User: The target is a bacterial bifunctional enoyl-CoA hydratase/phosphate acetyltransferase.

Target sequence: MSADNGWSNTLNGMPAAGSSAERSKTMSMRDIELFTEITGDRNPLHYDEELAKQSPFGGLIVQGGVTSGMLNAIVAEALPGPGTVFLGMELKFSKGVLVGDTVTGRVEVKSVREDKPICSVEVSVVNQRGEVCLSGTATTYTMPLKKA

Starting minibinder: GILELASQIQEAAREIERNPQNSKKAERRLKRLLKKALPELERLAAGAGSEALKEAAEMGATIARNALKQADKSRSIFVINSRVLVRNVRARLQ

This is the structural model for those sequences.
Amino acid sequence: MSADNGWSNTLNGMPAAGSSAERSKTMSMRDIELFTEITGDRNPLHYDEELAKQSPFGGLIVQGGVTSGMLNAIVAEALPGPGTVFLGMELKFSKGVLVGDTVTGRVEVKSVREDKPICSVEVSVVNQRGEVCLSGTATTYTMPLKKA
Amino acid sequence: GILELASQIQEAAREIERNPQNSKKAERRLKRLLKKALPELERLAAGAGSEALKEAAEMGATIARNALKQADKSRSIFVINSRVLVRNVRARLQ
């Protein structure tokens, strides 16, 4: 009997439970500007330096979508790898990411279905001070991108 | 010293990643190493001969405390925080 499974035609194959991948980035005004260009989000917290300094954040912060967008890059480029999309996410934003912060995003596989290319993952983004900025869980699906 | 602890912390974090299905021993070691590092960083901050050294040691202590908060909550965040500490130590206390 063939040992094919739901990951047989995926580029990176079936991931192992407990495996992980990371990506780091230093955030800048350019990131804010690019996200505004995509979405129209011009919240003063991202642009008005005086207002942001007086806020609980103490400075300009990037939009939450910039922070969570790091997770898209990790799943699509590293783990589970090319062809991967999110089916669902449950995220908690617990600390703003300041312009100038260096953050590390991480995806850790919690469970893997063998019958379909679907994972449950733990996700997080932590800044250079060791503070959790974003945490949560997600479900991924990996498109079979190998050619027949 | 603190540089030696940072190297041991990095190795424990790598061990967790190398064998994620059987990582509890490495997690206990990492927790123990962070508990040793915290008072060393506090001592360095208290005895610092410059403001830059004091700030670096205080940041390291903050990172170590943040890592320890995650030790029994999330392995993934525990590992990230530990590596953030190593980067801080090597960049600012070397």

Advisor: Every structure and binding effect described here is a computer prediction, not a measurement.

User: With the starting binder as the reference, would tryptophan in place of Met59 be a gain or a loss for binding?

Advisor: A predicted loss. Met59, on the binder's third helix, rests against Arg129 in a target loop. The mutant cannot be placed reliably on the target, so its contacts are unknown. A bulky, rigid ring may fit poorly where flexible methionine lies. The reference stays.

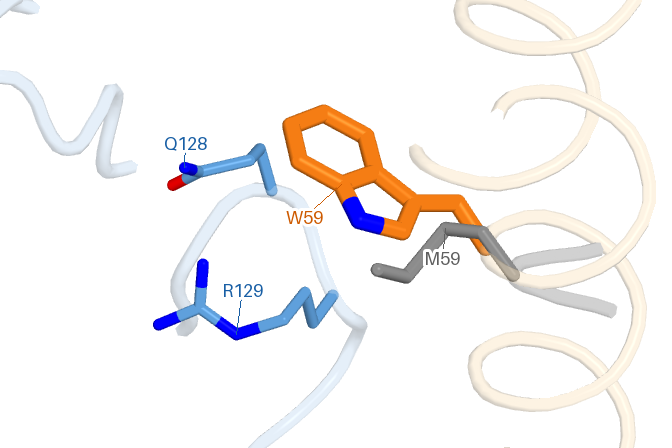
Tryptophan in place of Met59, with the old side chain gray, the new one orange, and target residues Gln128 and Arg129 blue. Here and below, any dashes link polar atoms that lie close in one sampled model; the text follows the consensus of the predictions, so the two can differ.

User: Is glutamine in place of Val84 deleterious to binding?

Advisor: No, it is predicted to be about neutral. Val84, on the binder's fourth helix, lies against the target's Gln128, whereas glutamine hydrogen bonds to the target backbone at Asn127. The polar contact seems to be worth about as much as the packing it replaces, and the swap is not kept.

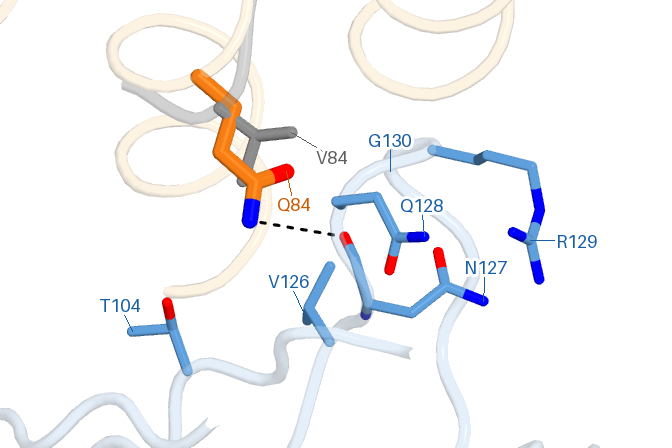
Glutamine in place of Val84, with target residues including Asn127 and Gln128.

User: Does leucine in place of Val84 weaken the interaction?

Advisor: No, the modelled interaction tightens. Leucine trades valine's contact with target Gln128 for a light brush against Asn127 and Gly130, while the binder's Ile77 gains contact with target Val126. The longer nonpolar side chain may help by changing how the helix sits. This mutant becomes the reference.

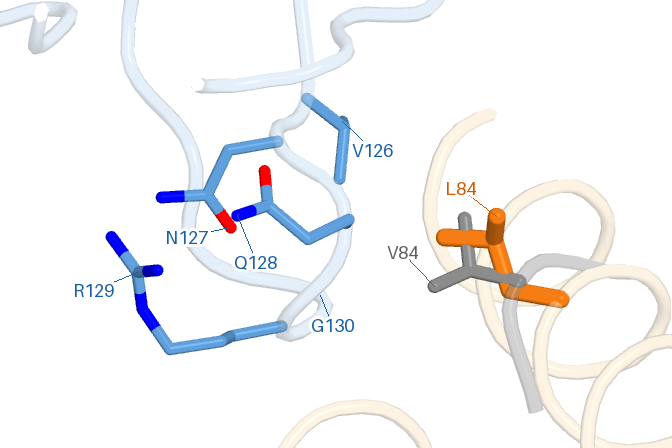
Leucine in place of Val84, beside the target stretch from Val126 to Gly130.

User: Does aspartate in place of Ile80 reduce the binder's hold on the target?

Advisor: Yes, the predicted hold is greatly reduced. Ile80, on the binder's fourth helix, nestles against Thr104, Arg106 and Val126 in the target's strands. No dependable arrangement emerges for the mutant. Aspartate probably removes nonpolar packing and puts a charge where water has little access, a cost the nearby arginine apparently cannot repay. Isoleucine stays.

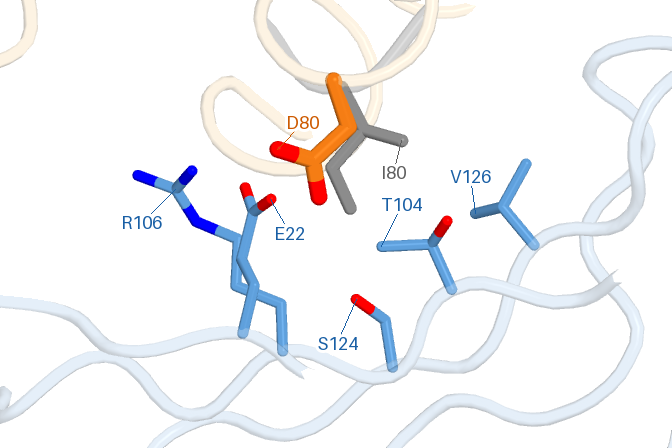
Aspartate in place of Ile80, overlaid on the reference pose near target Thr104, Arg106 and Val126.

User: Would proline in place of Arg83 be a gain or a loss?

Advisor: A large predicted loss. The binder's Arg83 forms a salt bridge with target Glu22, although it also lies near the target's positive Arg106. The mutant's position is uncertain. Proline cannot make that bridge, and its lack of a backbone amide hydrogen may disrupt the fourth helix too. The reference is unchanged.

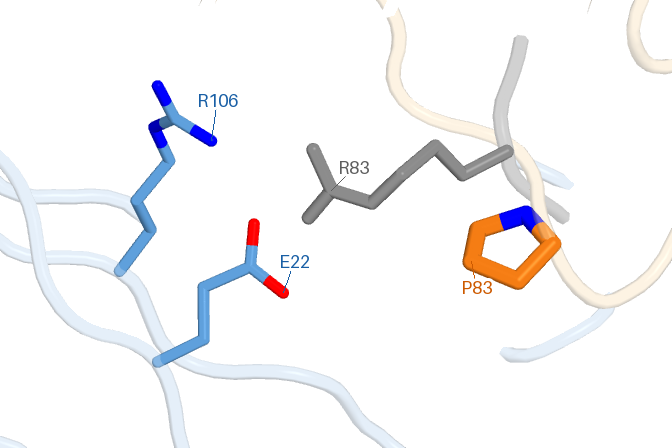
Proline in place of Arg83, overlaid on the reference pose near target Glu22 and Arg106.

User: Is leucine in place of Gln70 deleterious?

Advisor: Yes, it is predicted to be deleterious. Gln70, on the binder's third helix, only grazes target Val132, and leucine makes fuller contact there. However, binder Ile80 loses contact with target Thr104, and binder Arg75 comes near the like charge of target Lys110. Those changes may outweigh the local packing, and glutamine is retained.

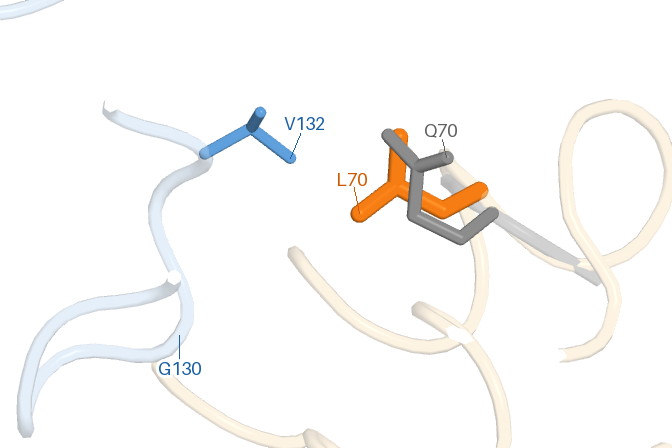
Leucine in place of Gln70, with target Gly130 and Val132.

User: Does histidine in place of Ile77 weaken the interaction?

Advisor: Yes, it sharply weakens the predicted interaction. In the reference, Ile77 on the fourth helix covers the target's Ser124, Val126 and Val132. The mutant has no trustworthy placement, but a flat, polar ring is plausibly a poor partner for those valines. The swap is dropped.

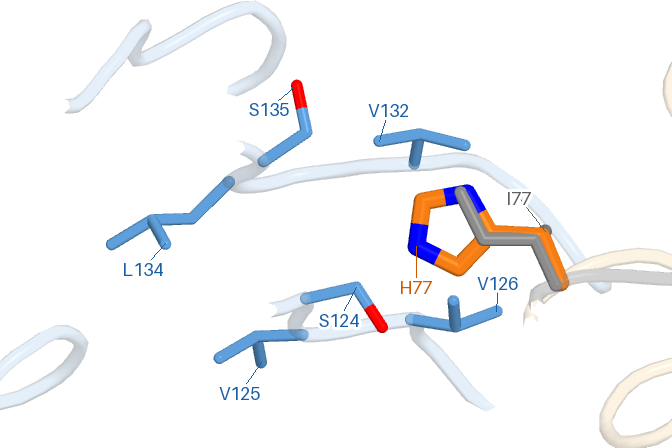
Histidine in place of Ile77, overlaid on the reference pose near target Ser124, Val126 and Val132.

User: Does arginine in place of Ile77 reduce the hold?

Advisor: Yes, the computed hold is much reduced. Isoleucine's fit against target Ser124, Val126 and Val132 gives way to a complex too uncertain to interpret. Arginine is long and charged, and this largely nonpolar patch probably offers little compensation for stripping away its water. The reference keeps Ile77.

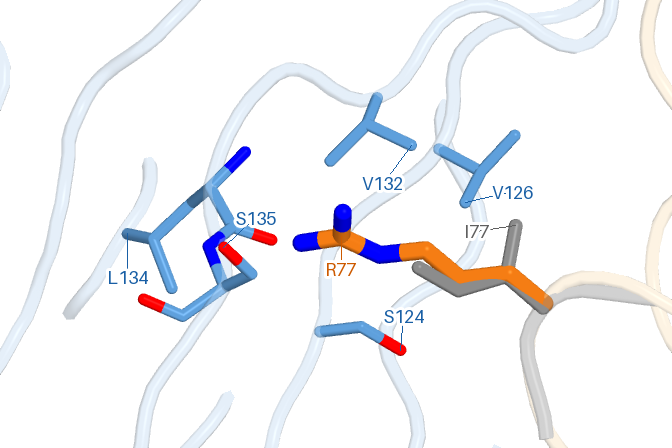
Arginine in place of Ile77, overlaid on the reference pose near target Ser124, Val126 and Val132.

User: Would aspartate in place of Arg83 be a gain or a loss?

Advisor: A large loss in predicted binding. Arginine pairs with target Glu22, while aspartate's contacts cannot be established. A negative charge might seem attractive beside target Arg106, but it would give up the salt bridge and could repel Glu22. Aspartate is also a poor helix former. The reference stands.

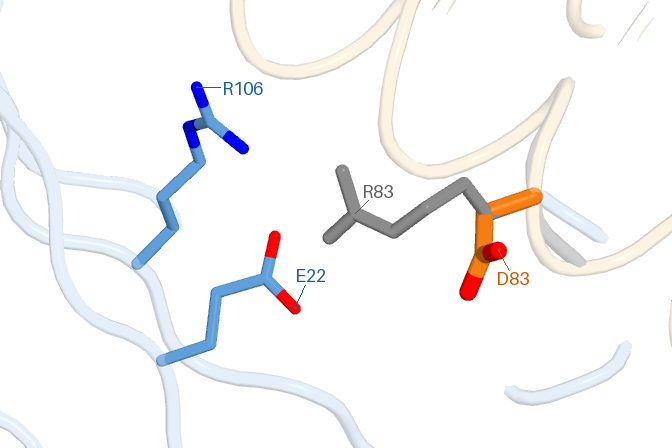
Aspartate in place of Arg83, overlaid on the reference pose near target Glu22 and Arg106.

User: Is methionine in place of Ile77 deleterious?

Advisor: Yes, strongly so in the prediction. Isoleucine's seat on target Ser124, Val126 and Val132 has no reliable counterpart in the mutant. Since methionine is also nonpolar, that property alone seems insufficient, and the patch may need isoleucine's compact, branched shape. The swap is not carried forward.

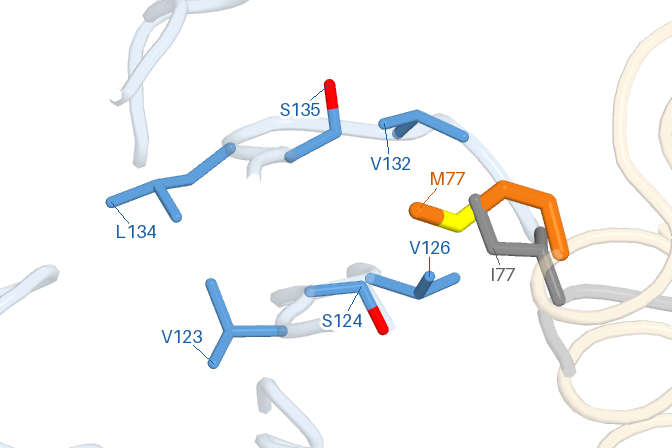
Methionine in place of Ile77, with target residues including Ser124, Val126 and Val132.

User: Does leucine in place of Ile80 weaken the interaction?

Advisor: No, the predicted interaction tightens greatly. Leucine meets the same target residues, Thr104, Arg106 and Val126. Nearby, binder Ser76 gains a backbone hydrogen bond with target Arg106 and a hydrogen bond to target Glu108, although binder Ile77 loses touch with Val126. Moving the side chain's branch one carbon outward may let the helix settle where those bonds can form. This is the new reference, carrying Leu80 and Leu84.

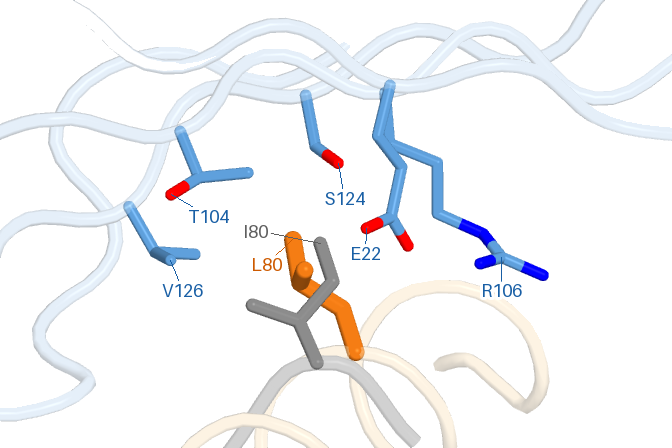
Leucine in place of Ile80, with target residues including Thr104, Arg106 and Val126.

User: Does putting valine back in place of Leu84 reduce the hold?

Advisor: Yes, the predicted hold is reduced. In the present reference Leu84 leans on target Gln128, and so does valine. The mutant even adds packing between binder Val79 and target Arg106, and a hydrogen bond from binder Arg87 to target Thr104, so the contacts do not explain the loss. Leu84 stays, having been favored with either isoleucine or leucine at position 80.

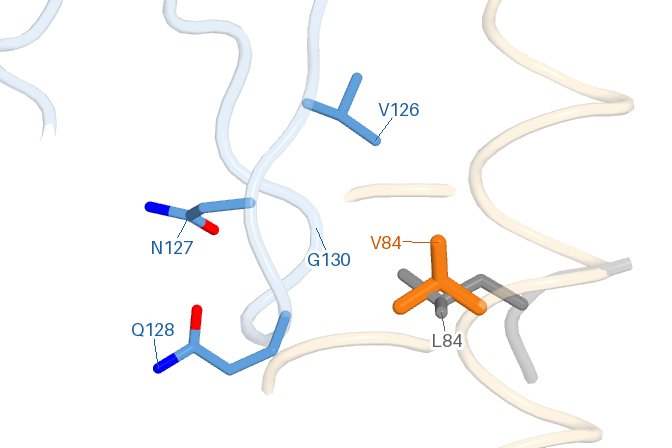
Valine in place of Leu84, with target Val126, Asn127, Gln128 and Gly130.

User: Would tryptophan in place of Val79 be a gain or a loss?

Advisor: A large computed loss. Val79, on the binder's fourth helix, scarcely reaches target Arg106. Tryptophan presses against that arginine, which loses its salt bridge with binder Glu17 and its backbone hydrogen bond with binder Ser76. An unfavorable approach of Glu17 to target Glu22 also disappears, apparently too small a compensation. The ring probably crowds out valuable polar contacts, and valine is kept.

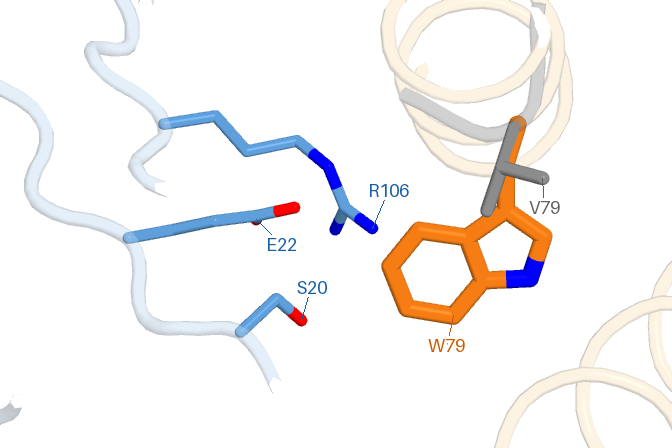
Tryptophan in place of Val79, with target Ser20, Glu22 and Arg106.

User: Is lysine in place of Arg83 deleterious?

Advisor: No; it is predicted to be advantageous. Lysine keeps the salt bridge with target Glu22 and remains near target Arg106, so the contacts reveal no clear cause. Its smaller charged group may be easier to accommodate beside that arginine. Lys83 joins Leu80 and Leu84 in the reference.

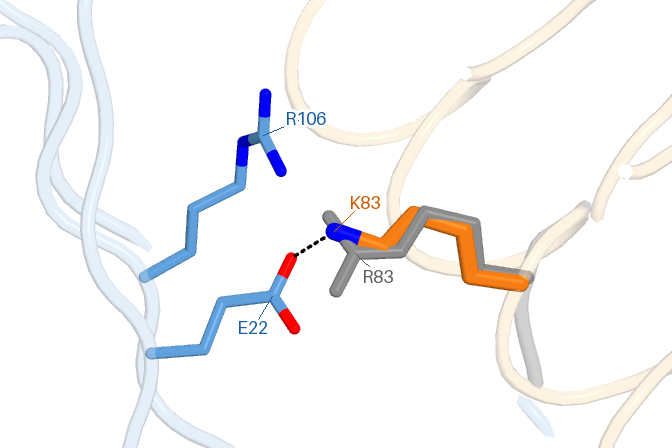
Lysine in place of Arg83, with target Glu22 and Arg106.

User: Does threonine in place of Met59 weaken the interaction?

Advisor: No, the modelled interaction is essentially unaffected. Methionine's contact with target Arg129 is replaced by a glancing one with Gln128. This suggests that the binder draws little from position 59, although the tryptophan mutant indicates that bulk there can still hurt. Methionine remains in the reference.

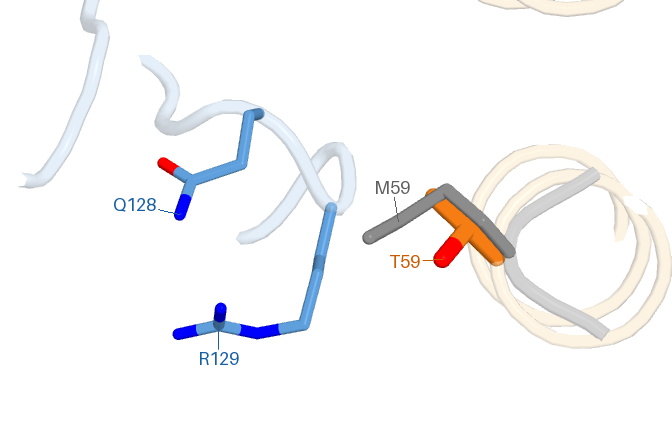
Threonine in place of Met59, with target Gln128 and Arg129.

User: Does phenylalanine in place of Leu80 reduce the hold?

Advisor: Yes, the expected hold falls steeply. In this reference, Leu80 touches target Glu22, Thr104, Arg106 and Val126, and phenylalanine keeps all but Arg106. Binder Glu17 loses both its salt bridge to Arg106 and its like-charge approach to Glu22, and binder Pro20 comes off target Gly18. The larger ring may push the first helix and its adjoining loop away from the target. Leucine stays.

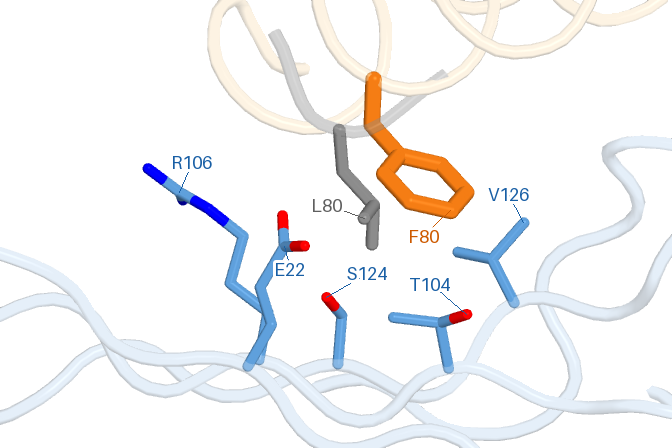
Phenylalanine in place of Leu80, with target residues including Glu22, Thr104, Arg106 and Val126.

User: Would leucine in place of Ile77 be a gain or a loss?

Advisor: A predicted loss. Both side chains sit against target Ser124 and Val132, and binder Met59 gains contact with target Gln128, so the contacts leave the decline unexplained. Together with the histidine, arginine and methionine mutants, it suggests that branching next to the backbone suits this spot. Isoleucine is retained.

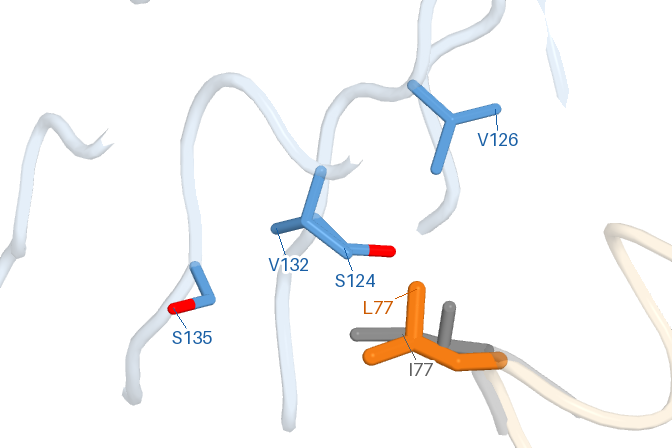
Leucine in place of Ile77, with target Ser124, Val126, Val132 and Ser135.

User: Which design comes out best overall?

Advisor: The one with leucine in place of Ile80, lysine in place of Arg83 and leucine in place of Val84. It is predicted to bind far better than the starting binder, and its interface is modelled with confidence.

Its sequence: GILELASQIQEAAREIERNPQNSKKAERRLKRLLKKALPELERLAAGAGSEALKEAAEMGATIARNALKQADKSRSIFVLNSKLLVRNVRARLQ

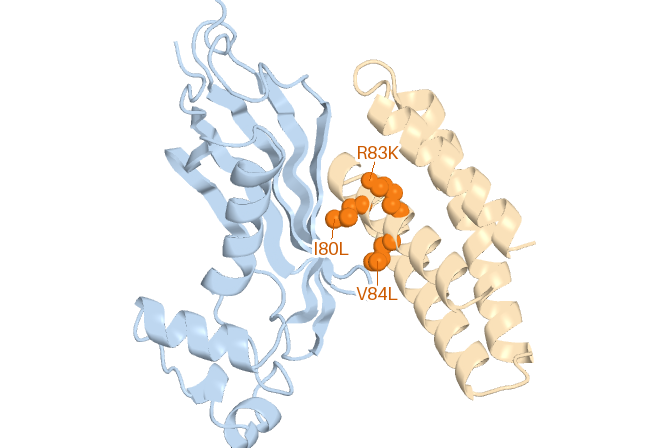
The whole final complex, with the target pale blue, the binder pale orange, and side chains that differ from the start as orange spheres.

User: What does this target want from a binder?

Advisor: The predictions favor a helix laid against the target's strands, with closely fitted aliphatic side chains. On the binder, that means isoleucine at 77 against target Ser124 and Val132, leucine at 80 against target Glu22, Thr104, Arg106 and Val126, and leucine at 84 beside target Gln128. Shape matters even between isomers, since positions 77 and 80 have opposite preferences. Position 83 favors a positive charge facing target Glu22, with lysine ahead of arginine.

Around that core, binder Glu17 and Ser76 engage target Arg106, binder Ser74 and Arg75 reach target Glu122 and Glu108 respectively, and binder Asn66 and Asn81 bond to the target's loop backbone. None of these is swapped, so their individual worth is unknown.

The predictions disfavor aromatic bulk at binder positions 59, 79 and 80, aspartate at 80 or 83, proline at 83, leucine at 70, and every replacement tried at 77. They favor packing that leaves the surrounding contacts intact, especially the polar ones around the target's Arg106.